User: The target is a PepSY domain-containing protein from Alphaproteobacteria, and the binder is an antibody Fv.

Target: MKRNSRLSILVLSLLFSPSAVAPAQAETCSRRMGPYLTNDAAAAAAQEIQGAGYETSGIWGEGGIVSDWSNRRYFFNIFFDC

Starting design: VH: EVQLEQSGAELMKPGASVKISCKATGYRARGYNTEWIKQRPGHSLEWIGEINPLNGEAYYNEKVKGKVTFTADASSNTAYMQLSSLTSEDSAVYYCARWFNTHHYWGQGTTLTVSS VL: DIELTQSPATLSVTPGDSVSLSCRASQSVYSNLHWYQQKSHESPRLLIKYAKTLESGIPSRFSGSGSGTDFTLSINSVETEDFGVYFCQQRSLFPYTFGGGTKLDIK

Predicted starting complex, target first:
Amino acid sequence: MKRNSRLSILVLSLLFSPSAVAPAQAETCSRRMGPYLTNDAAAAAAQEIQGAGYETSGIWGEGGIVSDWSNRRYFFNIFFDC
Amino acid sequence: EVQLEQSGAELMKPGASVKISCKATGYRARGYNTEWIKQRPGHSLEWIGEINPLNGEAYYNEKVKGKVTFTADASSNTAYMQLSSLTSEDSAVYYCARWFNTHHYWGQGTTLTVSS
Amino acid sequence: DIELTQSPATLSVTPGDSVSLSCRASQSVYSNLHWYQQKSHESPRLLIKYAKTLESGIPSRFSGSGSGTDFTLSINSVETEDFGVYFCQQRSLFPYTFGGGTKLDIK
């Protein structure tokens, strides 16, 4: 969870919108995580977040070229109540 | 409890386009990605992709690139999948689904039949 | 894409038998492997999440094991309501993928 410090910032968004929304229908927010250098690094981060009770998307890659995928970077989304 | 209600069965001709809807209702339905899954008779389940209903961000299985377009209407909590240039290979049951709070909610399925 | 290979394709058993269904991934999916049951003319139903965790409302005769690339769904003392098709799904890497399914038939 230490790499998830930005999730705390997003939870603070509830302070800017004291919630007429929360009692009846809570909002769901998402935050993009990454870049990660490898799929394994993204998977480890996603596992930690899932272990803390948050939902995540699947991992996807962006970038790199056919001749050299070493520049490919990996991402996922976190979903949380806000 | 989340419920997903899909639009009704479709009978289409090759070359046409069709749009299938998935309306979510329930306490925690908002904001979670709506997935689309294809199942042809005699074949396994195929994940087509998903869309974030709040910001419209979509992820497509590369196998359906150019075939499928996702849209969403946040105000009605409804996601849409459009299939274009229909062929007999598109005949299938199409499910929408949402993974939320470690549960996986599924729509009832929409049967698409493409015949000449 | 991560390929999931399920075996056997079909399994014929008598109620009361215990069975194990296999799912093998072409690369590690860690514990992000899930099991579904699909009965004729119905949507799939989640049974086991994250390889080992029983979904709420699913009978305790179902259990899951494995991590990484090799996973097993076990049904202790099969009941008649258990017949149908079982799918595994990985949710680690996009695109999410399903196995080919194992059909559980009455003998």

How does this design sit on the target?

Advisor: Every structure and binding outcome here comes from computation rather than measurement. Numbering is sequential along each chain; binder residues carry VH or VL, and all others belong to the target.

CDR-L3 lies along target G58, I59 and W60, with VL S92 and VL F94 hydrogen bonding to I59, backbone to backbone. VL Y30 and VL Y50 meet the helix bearing D40, A43 and Q50. VH W99 and the backbone of VH T102 hydrogen bond to E55, VH Y32 and VH N33 rest against F79, and VH R30 forms a salt bridge with E27.

User: What does VL F94Y do?

Advisor: It is predicted to bind much more tightly and becomes the running best. This CDR-L3 residue keeps its backbone bond to I59 and its packing against G58 and W60. It stops packing against I59, and VH Y59 leaves W60, so the contacts do not explain the gain.

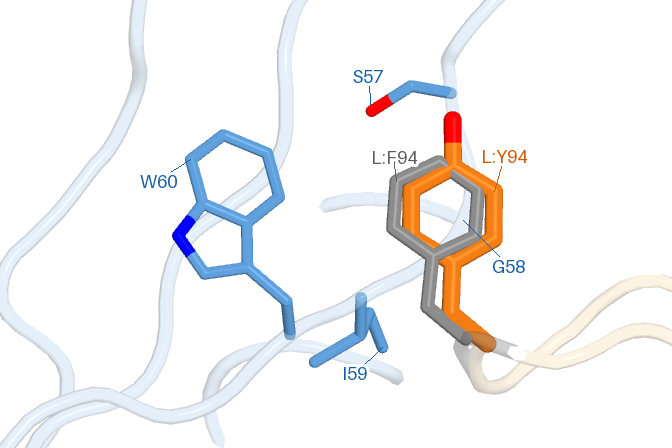
VL F94Y beside target S57 to W60, with the old side chain gray, the new one orange and target residues blue. Each close-up shows one of several predicted models, with close polar atoms joined by dashes; the text counts only contacts that most of the models share.

User: And VL Y96F?

Advisor: The calculation strongly disfavors it. The tyrosine, also in CDR-L3, rests on G58 and hydrogen bonds to its backbone, whereas the variant cannot be placed reliably. Phenylalanine lacks only the hydroxyl, which suggests that this bond helps anchor the loop.

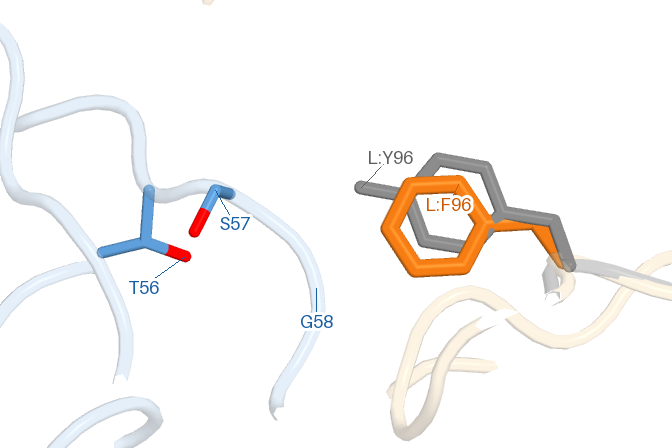
VL Y96F laid onto the earlier design's pose, near target T56, S57 and G58.

User: How about VL Y50S/L93S?

Advisor: This pair is computed to be very unfavorable. VL Y50 in CDR-L2 lies against Q50 and VL L93 against I59; with serines, no dependable pose emerges. Such short side chains probably cannot supply that packing, though neither mutation is isolated.

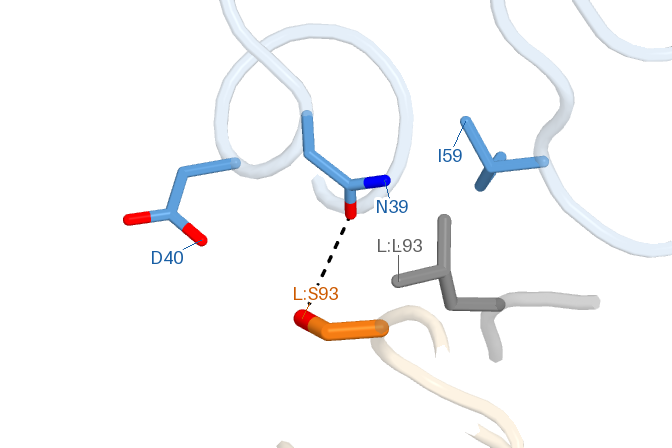
VL L93S with target N39, D40 and I59.

User: What happens with VH F100I/VL S92L?

Advisor: The variant is favored by the calculation, and both mutations join the running best. VH 100 in CDR-H3 only grazes E55 before and after. VL L92 keeps the backbone bond to I59 and adds packing against A43 and I59, while VL L93 gains contact with N39. Leucine plausibly suits that nonpolar patch, but the gain belongs to the pair.

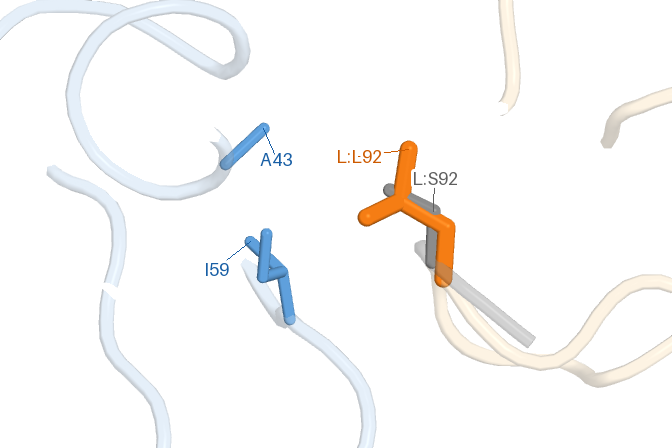
VL S92L with target A43 and I59.

User: And VH R30K/VL L92Y?

Advisor: Predicted binding is weaker. VH 30 in CDR-H1 trades its salt bridge with E27 for packing against C82, while VL Y92 keeps the leucine's contacts. Elsewhere, contacts with D81, F79 and C29 appear, and others with T28 and N39 disappear. Either mutation could be responsible.

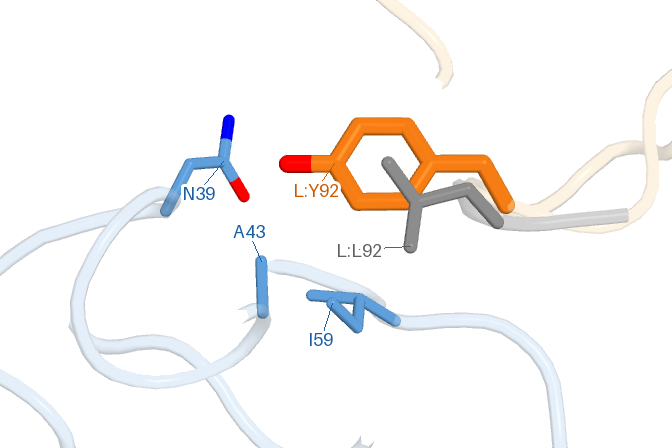
VL L92Y with target N39, A43 and I59.

User: What about VL Y30D?

Advisor: It is heavily disfavored by the calculation. The CDR-L1 tyrosine hydrogen bonds to D40 and lies along A43 and Q47, but with aspartate the complex has no trustworthy arrangement. Repulsion between the new negative charge and D40 is a likely cause.

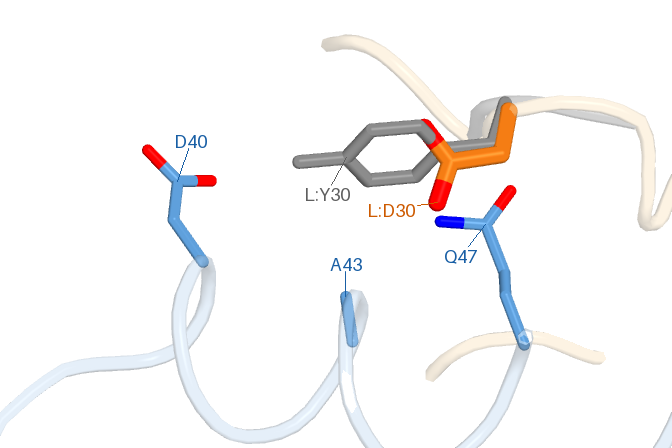
VL Y30D laid onto the earlier design's pose, beside target D40, A43 and Q47.

User: How does VL Y94Q fare?

Advisor: It is predicted to bind far more weakly. Glutamine retains the backbone bond to I59 and contact with W60, but no longer covers G58. VL L92 also leaves A43, and VH E57 loses a hydrogen bond to N77. A flat ring probably fits over the glycine better than a flexible polar chain.

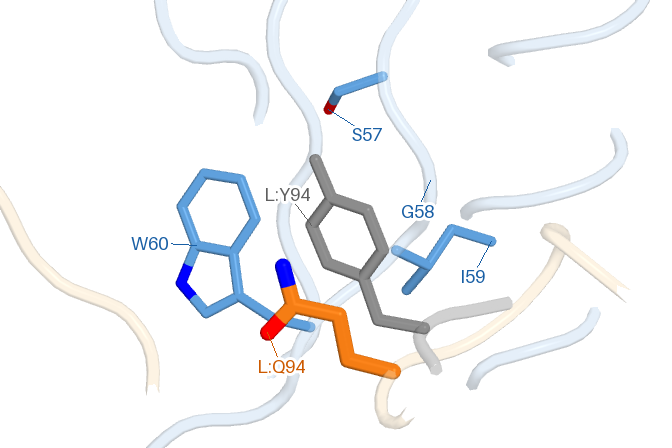
VL Y94Q with target S57, G58, I59 and W60.

User: And VL Y30N?

Advisor: Predicted binding is essentially unchanged, so the running best keeps tyrosine. Asparagine only brushes A43 and Q47, the bond to D40 goes, and VH R30 loses its salt bridge with E27. The tyrosine's contacts thus seem dispensable, which supports charge as the trouble with aspartate.

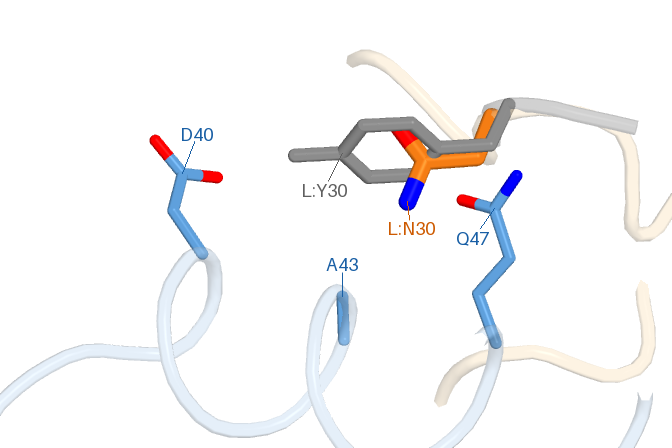
VL Y30N with target D40, A43 and Q47.

User: What does VH G31W do?

Advisor: The mutation is computed to be highly unfavorable. This CDR-H1 glycine sits just within reach of T28 and F79, and tryptophan merely skims T28. Meanwhile VH R30 loses E27, VH Y32 loses E55, and VH E57 loses N77. The added bulk may unsettle the loop and its surroundings.

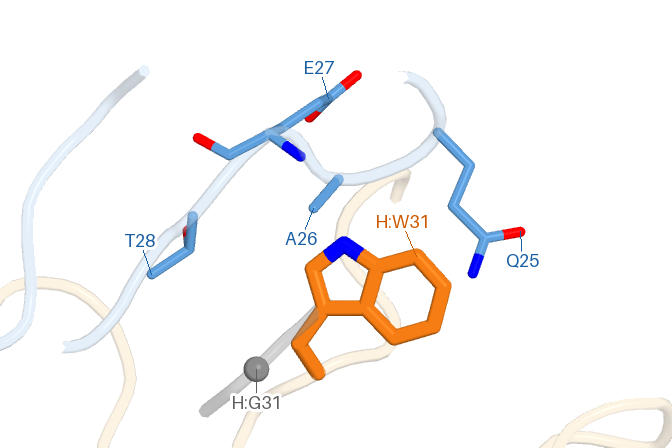
VH G31W with target Q25, A26, E27 and T28.

User: How about VH E57F/VL N32H?

Advisor: Much weaker binding is predicted. Hydrogen bonds from VH E57 in CDR-H2 to N77 and from VL N32 in CDR-L1 to Q50 give way to glancing contacts, and the binder shifts. The rings seem to be poor partners for these target amides, although their separate effects are unknown.

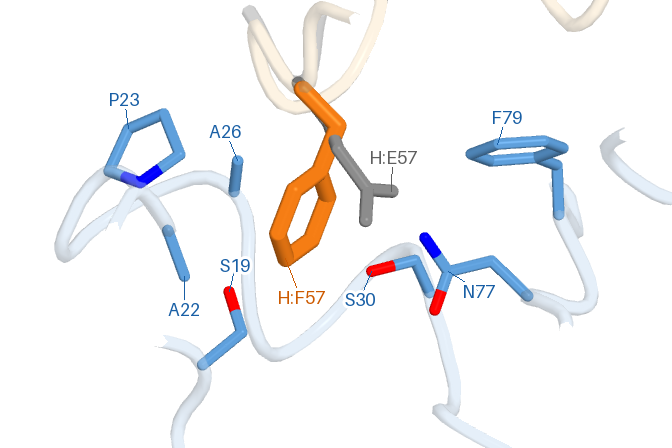
VH E57F, with the old binder laid onto the new pose, near target residues including S30, N77 and F79.

User: And VL L93Y?

Advisor: It is predicted to bind more tightly and becomes the running best. Tyrosine lies against N39 and I59 just as leucine does, so no new contact explains the gain. A ring with a polar tip may better match this partly polar, partly hydrophobic surface.

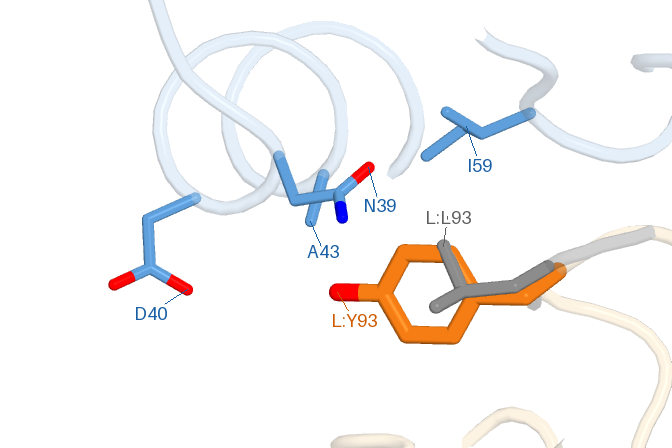
VL L93Y with target N39, D40, A43 and I59.

User: What happens with VH N101R/VL Y94W?

Advisor: The calculation strongly disfavors the combination. VH 101 in CDR-H3 exchanges its backbone bond to E55 for a salt bridge with D81. VL W94 keeps the tyrosine's contacts from S57 to W60, but VH Y32 loses F79 and VH E57 loses N77. This variant alone cannot show which mutation is costly.

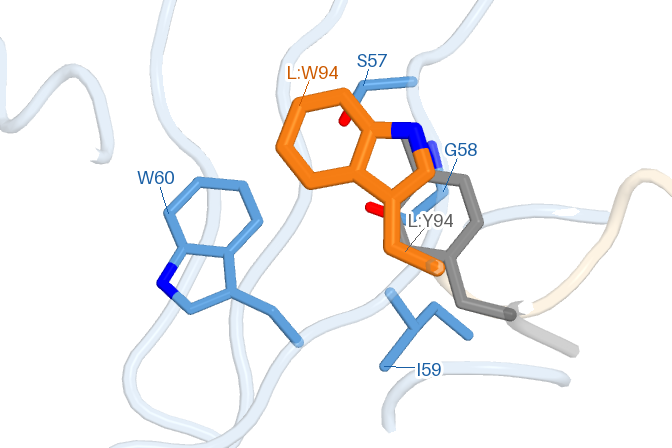
VL Y94W with target S57, G58, I59 and W60.

User: And VH N101R alone?

Advisor: It is computed to be favorable and joins the running best. Arginine now keeps the backbone bond to E55 while pairing with D81, a natural partner for its positive charge. VH Y32 leaves T28 to pack against and hydrogen bond with D81, and VH N33 regains F79. This points to VL Y94W as the liability in the previous pair, perhaps because tryptophan is too large.

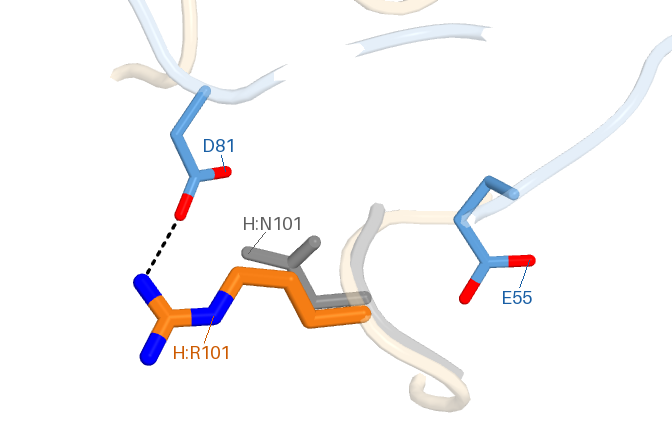
VH N101R with target E55 and D81.

User: What about VH E57K?

Advisor: The variant is predicted to bind more weakly. In the running best, the glutamate forms a salt bridge with target R32 and a hydrogen bond to N77. Lysine finds no lasting partner, and VH Y32 stops packing against D81. A positive charge is presumably unwelcome beside the target's arginine.

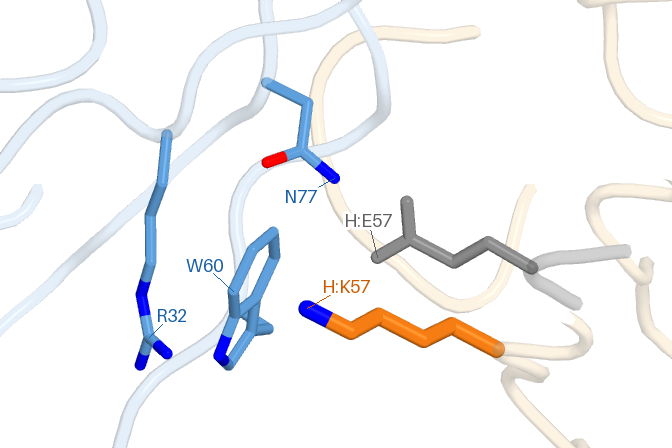
VH E57K with target R32, W60 and N77.

User: How does VL L92Y fare by itself?

Advisor: It is sharply disfavored by the calculation. Tyrosine keeps the contacts with A43 and I59 and adds a hydrogen bond to N39, while VL Y93 reaches W60. However, packing is lost between VL Y30 and Q47 and between VH Y32 and D81. The larger ring may disturb the wider fit, outweighing its new bond.

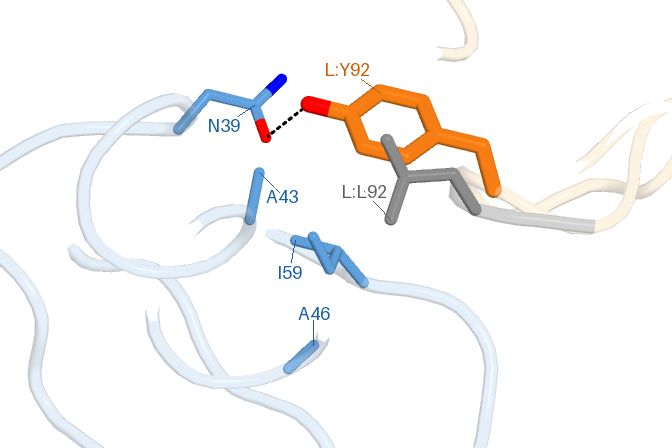
VL L92Y with target N39, A43, A46 and I59.

User: And VL Y94S?

Advisor: Binding is predicted to be far weaker. Serine holds the backbone bond to I59 and contact with W60 but gives up S57 and G58. The binder moves, with VH Y32 leaving E55 and D81 for T28. As with glutamine, losing the ring appears to matter well beyond CDR-L3.

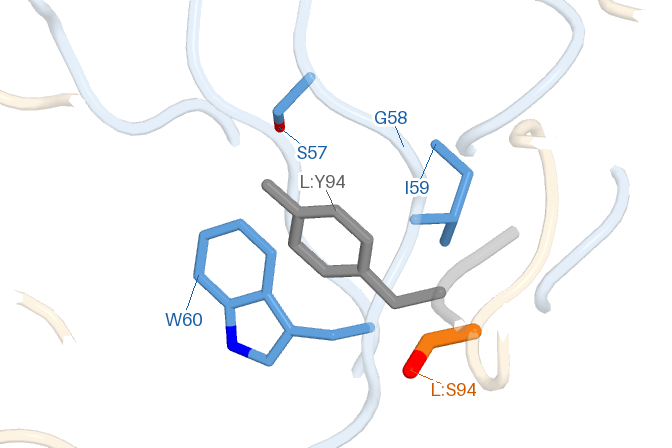
VL Y94S with target S57, G58, I59 and W60.

User: What does VH G31R do?

Advisor: It is computed to be very unfavorable. Where glycine lightly touches C29, F79 and C82, arginine packs against D81 and forms a salt bridge with it. Yet neighboring VH Y32 loses its packing against E55, F79 and D81. Together with the tryptophan result, this suggests that a large side chain here displaces that tyrosine.

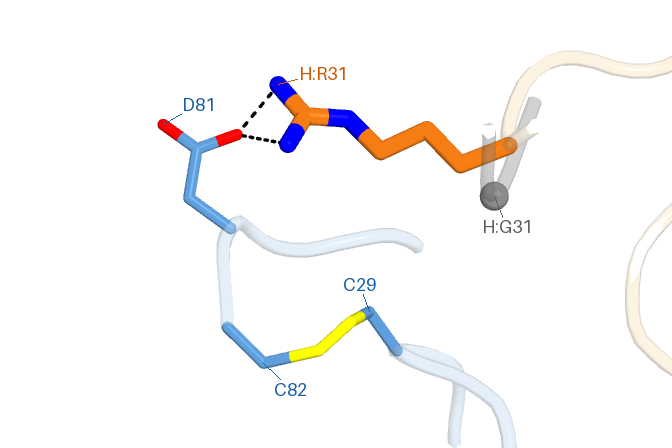
VH G31R with target C29, D81 and C82.

User: Which design comes out best overall?

Advisor: The design carrying VH F100I/N101R and VL S92L/L93Y/F94Y. It is predicted to bind much more tightly than the start, and its interface is modelled with confidence.

Final design: VH: EVQLEQSGAELMKPGASVKISCKATGYRARGYNTEWIKQRPGHSLEWIGEINPLNGEAYYNEKVKGKVTFTADASSNTAYMQLSSLTSEDSAVYYCARWIRTHHYWGQGTTLTVSS VL: DIELTQSPATLSVTPGDSVSLSCRASQSVYSNLHWYQQKSHESPRLLIKYAKTLESGIPSRFSGSGSGTDFTLSINSVETEDFGVYFCQQRLYYPYTFGGGTKLDIK

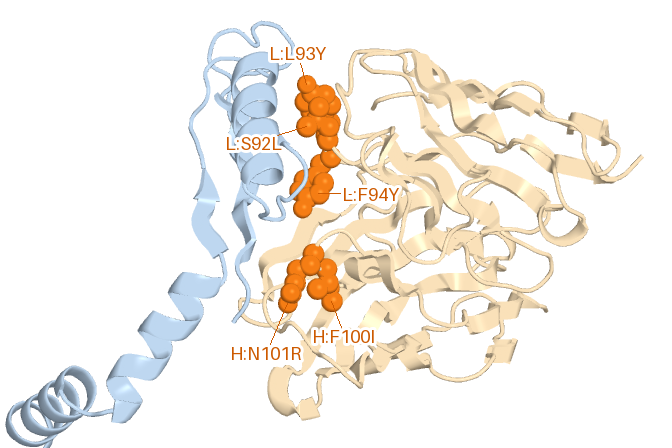
The whole final complex, with the target pale blue, the binder pale orange and side chains that differ from the start as orange spheres.

User: What does this target want from a binder?

Advisor: The predictions favor a CDR-L3 that pairs its backbone with I59 and covers the nearby surface with well-sized side chains. That means leucine at VL 92 against A43 and I59, tyrosine at VL 93 against N39 and I59, tyrosine at VL 94 over S57, G58 and W60, and tyrosine at VL 96 bonding to the G58 backbone.

In VH, they favor complementary charges, with arginine at VH 101 facing D81 and glutamate at VH 57 facing target R32 and N77. VH W99 and the CDR-H3 backbone hold E55, while VH Y32 lies across E55, F79 and D81, apparently helped by glycine at VH 31.

They disfavor bulk at VH 31, lysine at VH 57, tyrosine at VL 92, removing or enlarging the ring at VL 94, and losing the hydroxyl at VL 96. VL 30 tolerates neutral asparagine but not aspartate. A new hydrogen bond or salt bridge is no guarantee of a predicted gain when packing elsewhere is lost.